The target is a phosphopantetheine-binding protein from an unclassified Nocardia, or possibly one domain of it. Its site is mostly helical and mixes nonpolar with charged side chains. The binder, a 64-residue miniprotein with two helices, meets it mainly through the first. All structures and effects on binding here are computed predictions rather than measurements.

Target sequence: MPSDDLSARLAKLSPAKRAVLEHMSREVADAATRSPIEAELVTIWREVFDNAGIGVTDSFHVLGGDSITSLRVAVRADAAGIRITSRQILEEETIERLARVAGTSDAWTRRVDETS

Starting binder sequence: PSQEEKDVAELKRLFKYMIKLTIKINKIKASPNAGSIEGKLRIRSLLRKLKRTGKQILDVIDSN

Predicted starting complex, target first:
């Protein structure tokens, strides 16, 4: 078992590389457990808020979201084939809750079929 | 940029690609096509790419 090699390899990482590895590996694991709609909404919120740390339980208002921000999210979601309104974004507060009420359009179905 | 900064940027790019692949796999698993031969072959191909990307991450970590 190469556990000693792995431990030695990890111990040699600079703080910057270690931070990236820890953060991004957690993000991969989180993406694996999220529904596809949740995963797309996380991507959208992170872009709109310019905040790579946003997860499915973070509050829209706590993040500094307002009615204009909610419109920006709704536009991006529509482009991805996710049917949500600005009102739903403001009322549901979190991606986790928002994904439960979200609908999908033909664009969403097309994107799923256009894999690889 | 320093070599450290280049390595960090490359790690971020590789992990973002792994996330993209993971999302695609989960979309296929959730689709009506998931159980078909075509769907299974697409998932296998994406899993192979995931494995290759993981190896690339290790290569960056091990590089000087």
């Amino acid at each position: 078992m190469p556990s000693d090699d792995l431990s030695a390899r990890l111990a040699k990482l600079s703080p910057a590389k270690r931070a990236v590895l820890e953060h991004m590996s957690r993000e991969v694991a989180d993406a694996a457990t999220r529904s596809p709609i949740e995963a797309e909404l996380v991507t959208i919120w992170r872009e709109v808020f310019d905040n790579a740390g946003i997860g499915v339980t973070d509050s829209f208002h706590v993040l500094g979201g307002d009615s204009i921000t909610s419109l920006r999210v709704a536009v991006r979601a529509d482009a991805a084939g996710i049917r949500i309104t600005s009102r739903q974004i403001l009322e549901e507060e979190t991606i986790e809750r928002l994904a439960r009420v979200a609908g999908t359009s033909d664009a969403w179905t097309r994107r799923v079929d256009e894999t690889s | 940029p320093s070599q450290e900064e280049k390595d960090v940027a490359e790690l971020k790019r590789l992990f973002k690609y792994m996330i993209k692949l993971t999302i695609k796999i989960n979309k296929i698993k959730a689709s009506p096509n998931a159980g078909s031969i075509e769907g299974k072959l697409r998932i296998r191909s994406l899993l192979r790419k995931l494995k290759r990307t993981g190896k690339q991450i290790l290569d960056v970590i091990d590089s000087n």

Each mutant makes one replacement in the binder and is compared with the baseline, the best design so far.

What happens on changing leucine 11 to glutamine, in the first helix?

Result: The mutant ranks far worse. Leu11 packs against the target's Lys17, whereas with glutamine the complex cannot be modelled reliably. A polar amide probably suits this spot poorly.

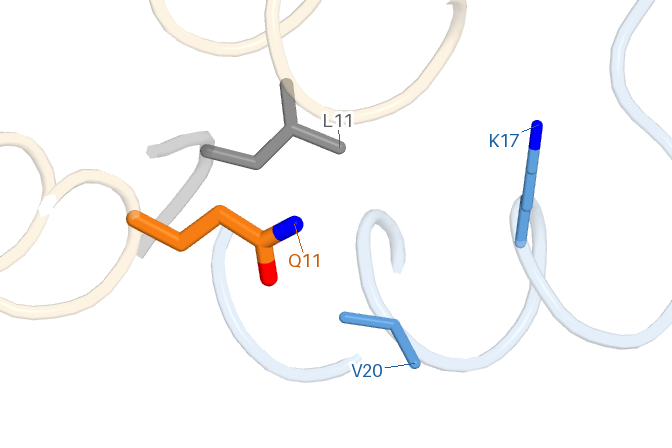
Leucine 11 to glutamine beside target Lys17 and Val20, with the old side chain gray, the new one orange and target residues blue. Here and below, any dashes link polar atoms that lie close in one sampled model; the text counts only contacts that most of the models share.

How does isoleucine 61 to methionine, in the second helix, fare?

Result: It ranks about the same, and the baseline stays. Methionine keeps isoleucine's contacts with target Leu13 and Leu21 but drops Arg9, while binder Glu4 loses its packing and salt bridge with target Lys17. Either nonpolar side chain seems adequate.

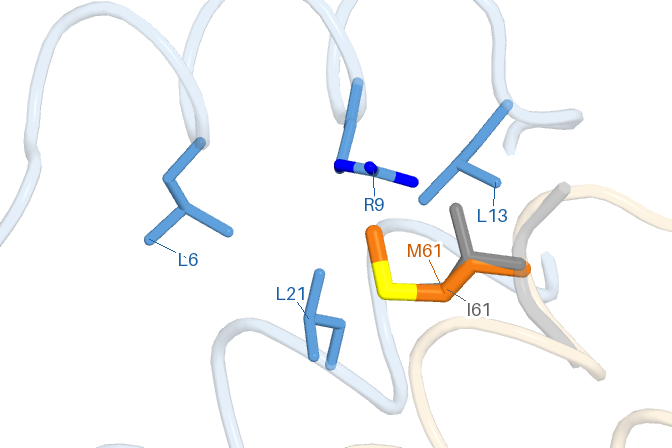
Isoleucine 61 to methionine, with target Leu6, Arg9, Leu13 and Leu21.

What does methionine 18 to arginine do, in the first helix?

Result: The score is essentially unchanged, so methionine stays. Both side chains only graze target Val28, which may explain why the added charge matters little.

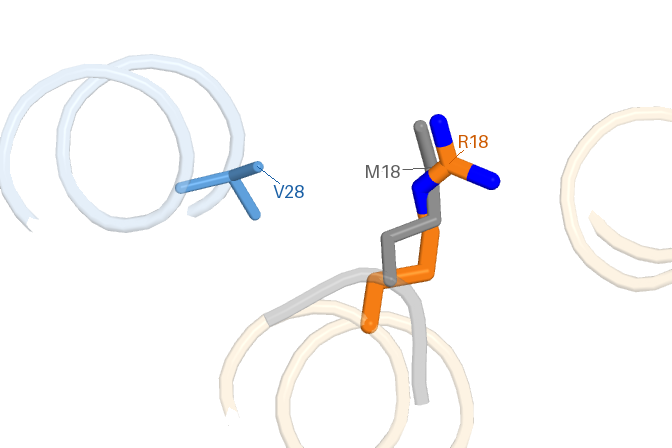
Methionine 18 to arginine, with target Val28.

What follows from changing its neighbor, isoleucine 19, to glutamate?

Result: This mutant is inferior by the score. Ile19 packs on target Glu27 and Val28; glutamate gives that up and brings a negative charge near Glu27, a likely repulsion. Binder Thr22 and Asn26 also lose target Ala31, and gains elsewhere, including a salt bridge from binder Arg42 to target Asp113, do not compensate.

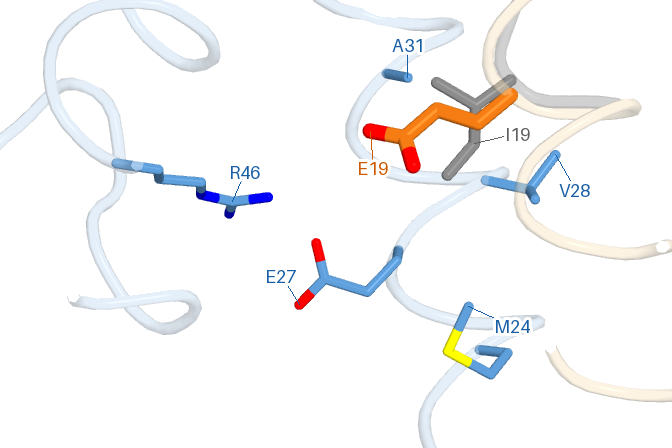
Isoleucine 19 to glutamate, with target Met24, Glu27, Val28, Ala31 and Arg46.

How does serine 63 to threonine, at the end of the second helix, compare?

Result: It ranks level with the baseline and is not kept. Either residue just brushes target Lys17, so the extra methyl group has little to act on.

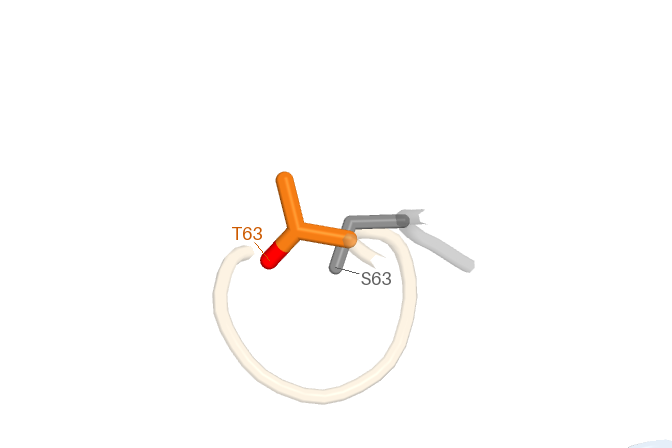
Serine 63 to threonine, with no target residue near enough to draw.

What is the effect of lysine 27 to methionine, in the first helix?

Result: The mutant is superior by the score and becomes the baseline. Lys27 packs on target Pro36, Trp108 and Val112, but its positive charge lies near target Arg111. Methionine keeps that packing and adds Arg111, plausibly because it is similarly long but uncharged. Binder Lys24 also gains packing on target Val112 and hydrogen bonds to the backbone of Arg111 and Ser116.

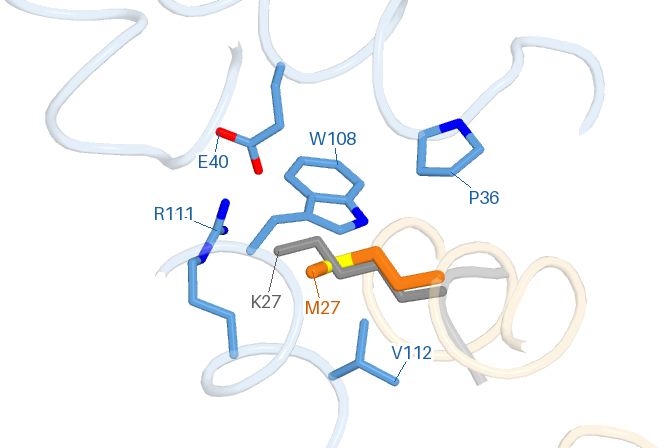
Lysine 27 to methionine, with target Pro36, Glu40, Trp108, Arg111 and Val112.

With Met27 in place, what does arginine 42 to leucine do in the second helix?

Result: It ranks worse. Arg42 hydrogen bonds to the backbone of target Val112 and Glu114 and packs on Asp113. Leucine, whose side chain cannot form such bonds, rests on target Trp108 instead. Binder Lys24 trades its backbone bonds with target Arg111 and Glu114 for a bond to Trp108.

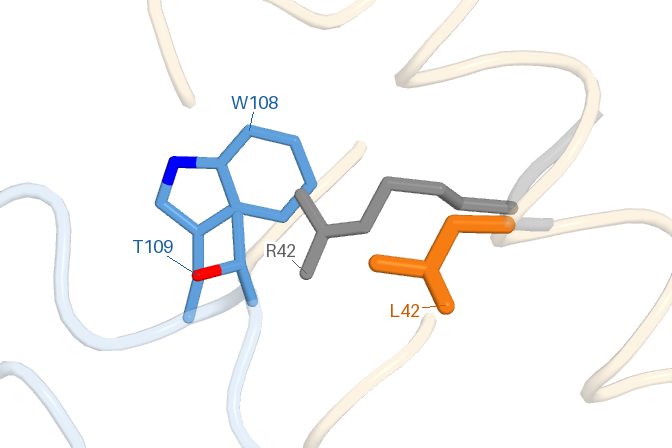
Arginine 42 to leucine, with target Trp108 and Thr109 and the old binder overlaid on the new pose.

And arginine 42 to tyrosine?

Result: Tyrosine is also inferior by the score. It makes only glancing contact with target Arg111 and Val112, and binder Lys24 again loses its bonds to target Arg111 and Glu114. Both mutants suggest that arginine's long, hydrogen-donating side chain helps hold the target's C-terminal stretch.

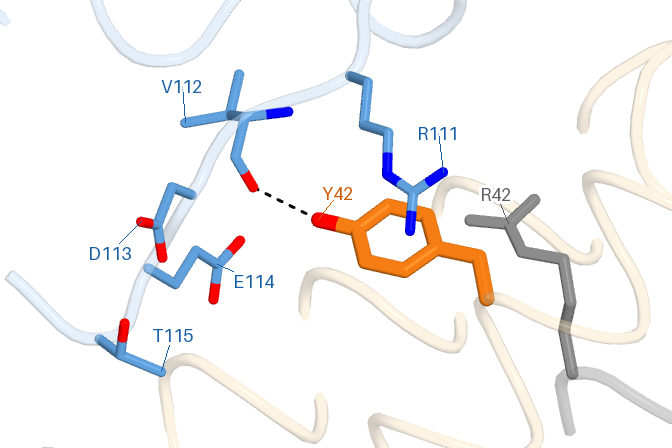
Arginine 42 to tyrosine, with target Arg111 through Thr115.

How does phenylalanine 15 to valine, in the first helix, turn out?

Result: The mutant ranks far worse. The phenylalanine ring spans target Leu21, Met24, Ser25 and Val28, while valine reaches only Met24. The smaller side chain probably leaves this largely nonpolar surface poorly covered.

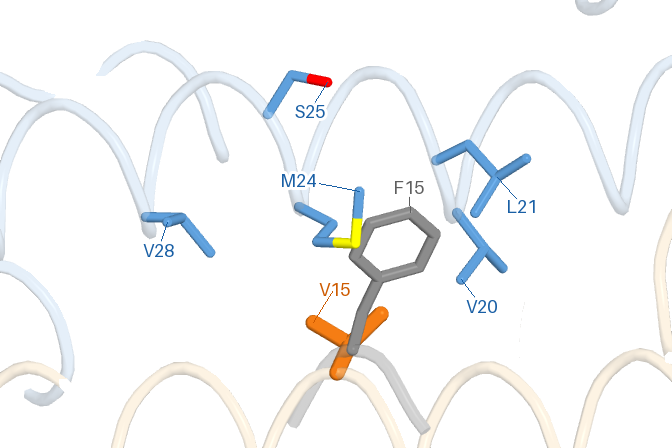
Phenylalanine 15 to valine, with target Val20, Leu21, Met24, Ser25 and Val28.

What comes of leucine 58 to tryptophan, in the second helix?

Result: It is inferior by the score. Leucine scarcely meets target Arg9, whereas tryptophan packs on both Leu6 and Arg9. However, binder Lys24 loses its backbone bonds to target Arg111 and Ser116. The local contacts do not explain the decline, though the bulky ring may shift the fit.

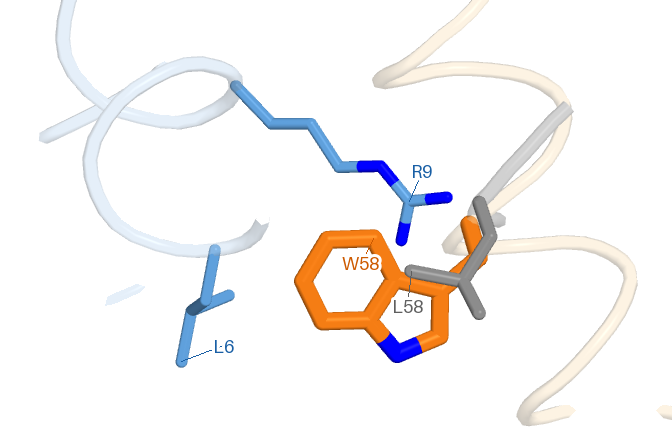
Leucine 58 to tryptophan, with target Leu6 and Arg9.

How does isoleucine 19 to glutamate fare on the baseline carrying Met27?

Result: Here it ranks far worse. Isoleucine's packing on target Glu27 and Val28 gives way to a complex with no dependable predicted arrangement. Charge repulsion is again plausible, but the contacts cannot say why the penalty is larger.

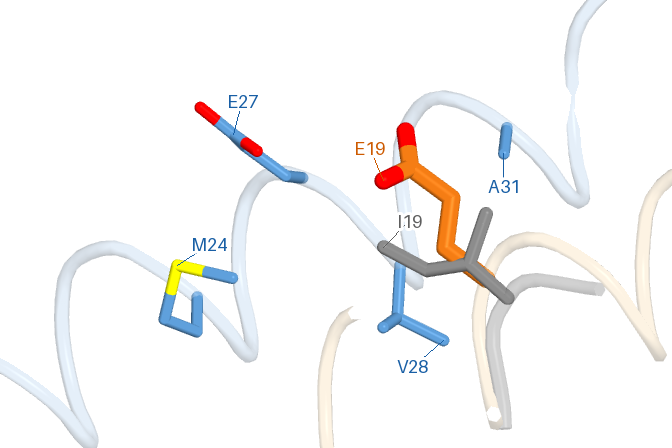
Isoleucine 19 to glutamate, with target Met24, Glu27, Val28 and Ala31.

What about isoleucine 23 to aspartate, one helical turn along?

Result: This mutant ranks worse. Packing on target Ala39 is exchanged for a salt bridge with target Arg34, and binder Lys24 loses contacts with target Arg111, Val112 and Ser116. The new charge pair apparently cannot make up for those losses.

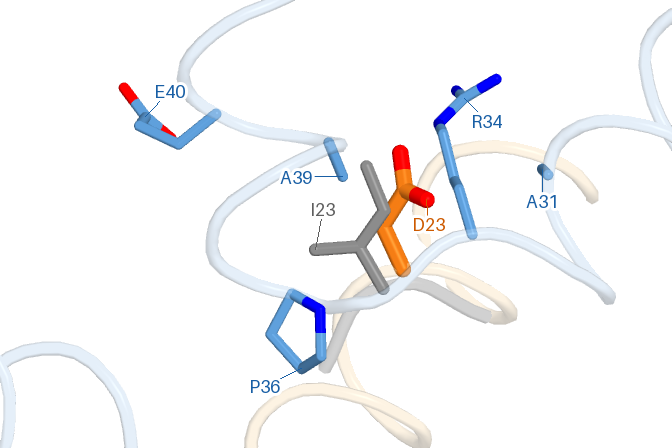
Isoleucine 23 to aspartate, with target Ala31, Arg34, Pro36, Ala39 and Glu40.

And isoleucine 23 to alanine?

Result: Alanine is inferior by the score too. It has no consistent contact with the target, and the surrounding interface rearranges, with binder Lys24 losing its bonds to target Arg111 and Glu114. Together with aspartate, this suggests a need for nonpolar bulk to reach target Ala39.

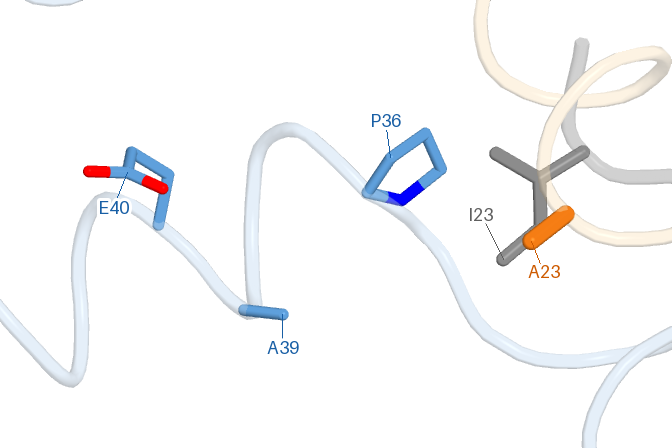
Isoleucine 23 to alanine, with target Pro36, Ala39 and Glu40.

Where does phenylalanine 15 to methionine rank?

Result: It ranks worse than the baseline. Methionine keeps target Met24 and Ser25 but misses Leu21 and Val28. The penalty is smaller than valine's, consistent with this position rewarding broad coverage.

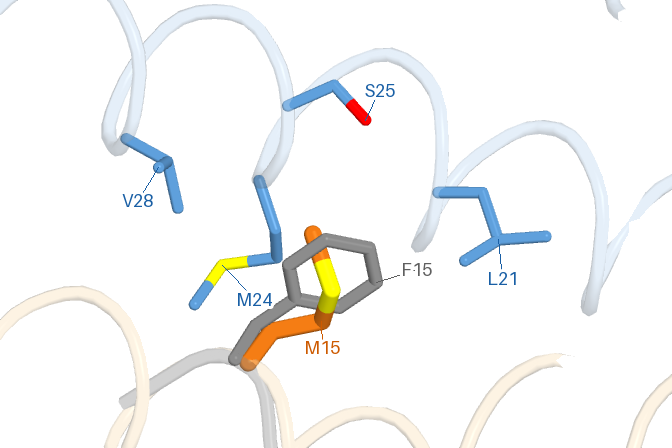
Phenylalanine 15 to methionine, with target Leu21, Met24, Ser25 and Val28.

What does isoleucine 28 to phenylalanine do, in the first helix?

Result: The replacement is inferior by the score. Isoleucine lightly touches target Val112, while phenylalanine packs on Thr109. Binder Met27 loses target Arg111, and binder Arg42 loses its backbone bonds to target Val112 and Glu114, so the ring may displace that stretch.

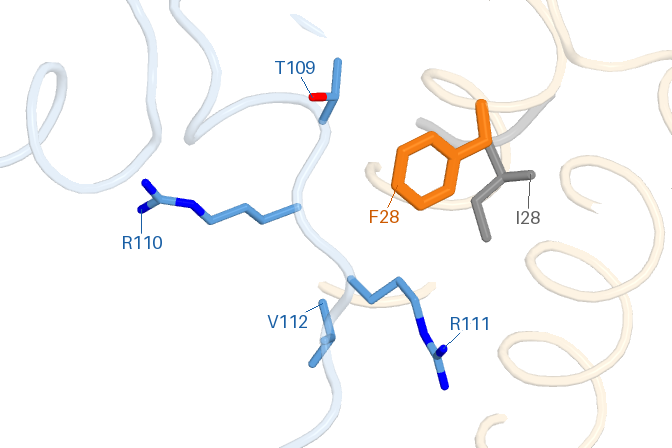
Isoleucine 28 to phenylalanine, with target Thr109, Arg110, Arg111 and Val112.

What happens on changing leucine 11 to methionine?

Result: The mutant ranks better and is the new baseline. Leucine packs only on target Lys17, whereas methionine also reaches Val20 and Leu21. Elsewhere, binder Ile23 gains target Pro36. Glutamine is nearly as long and fared badly, so the benefit probably comes from reach combined with nonpolar character.

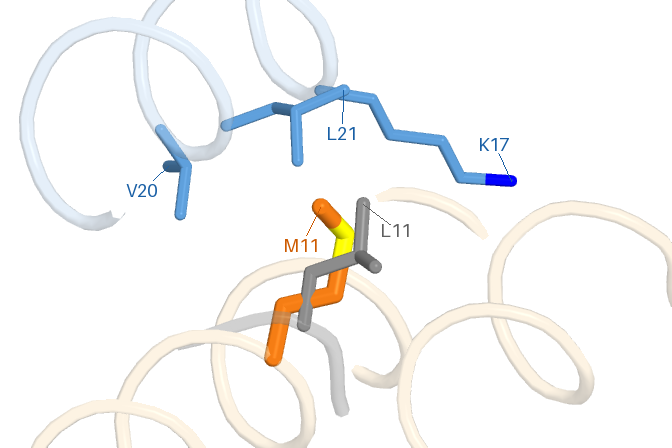
Leucine 11 to methionine, with target Lys17, Val20 and Leu21.

With Met11 and Met27 in place, how does threonine 22 to valine compare?

Result: It ranks worse. These similarly shaped first-helix residues both pack on target Ala31 and Ala32, although in the mutant binder Met18 loses its packing on target Val28. Threonine's hydroxyl may matter, but the contacts reveal no role for it.

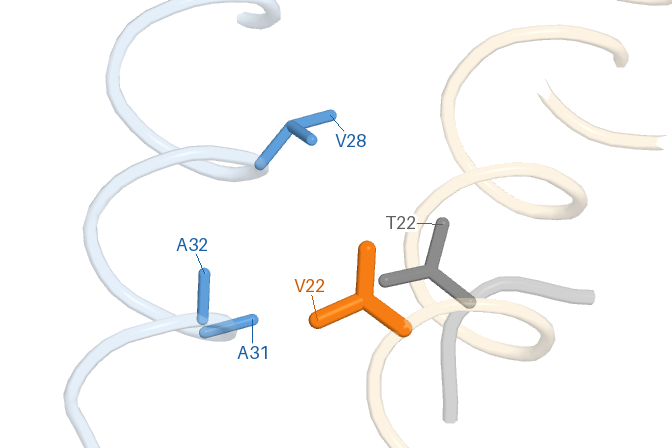
Threonine 22 to valine, with target Val28, Ala31 and Ala32.

What follows from alanine 30 to glutamate, farther along that helix?

Result: The mutant is superior by the score and is carried forward. Alanine has no lasting contact with the target, while glutamate packs on target Pro36. No salt bridge appears, so the gain may reflect length more than charge.

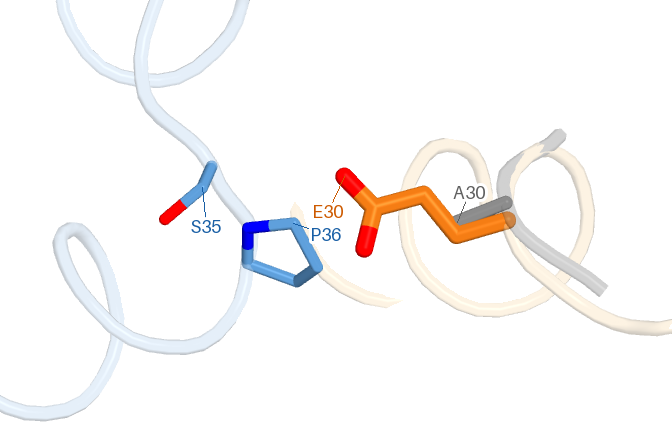
Alanine 30 to glutamate, with target Ser35 and Pro36.

The best design overall combines lysine 27 to methionine, leucine 11 to methionine and alanine 30 to glutamate. It ranks far better than the start, and its interface is predicted with confidence.

Final binder sequence: PSQEEKDVAEMKRLFKYMIKLTIKINMIKESPNAGSIEGKLRIRSLLRKLKRTGKQILDVIDSN

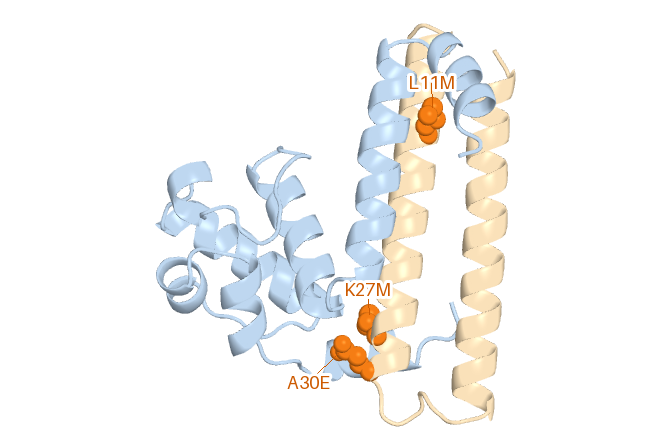
The final complex, with the target pale blue, the binder pale orange and side chains differing from the start as orange spheres.

For this target, the predictions favor a largely nonpolar face along the binder's first helix. That means long, flexible methionine at 11 against target Lys17, Val20 and Leu21, a broad ring at 15 over target Leu21 and Met24, and isoleucine's bulk at 19 and 23. They also favor uncharged methionine at 27 beside target Trp108 and Arg111, threonine over valine at 22, and glutamate at 30, long enough to reach target Pro36.

Polar contacts complete the modelled interface. Binder Lys24 and Arg42 hydrogen bond to the target's C-terminal backbone, and binder Asn26 to that of Ala31 and Ala32. Binder Asp7 and Asp62 pair with target Lys17 and Arg9, respectively, though only Arg42 among these was varied. Positions 18, 61 and 63 tolerate the replacements tried.

The predictions disfavor like charges near target Glu27 or Arg111, glutamine at 11, smaller side chains at 15 or 23, leucine or tyrosine in place of Arg42, and bulky rings at 28 or 58.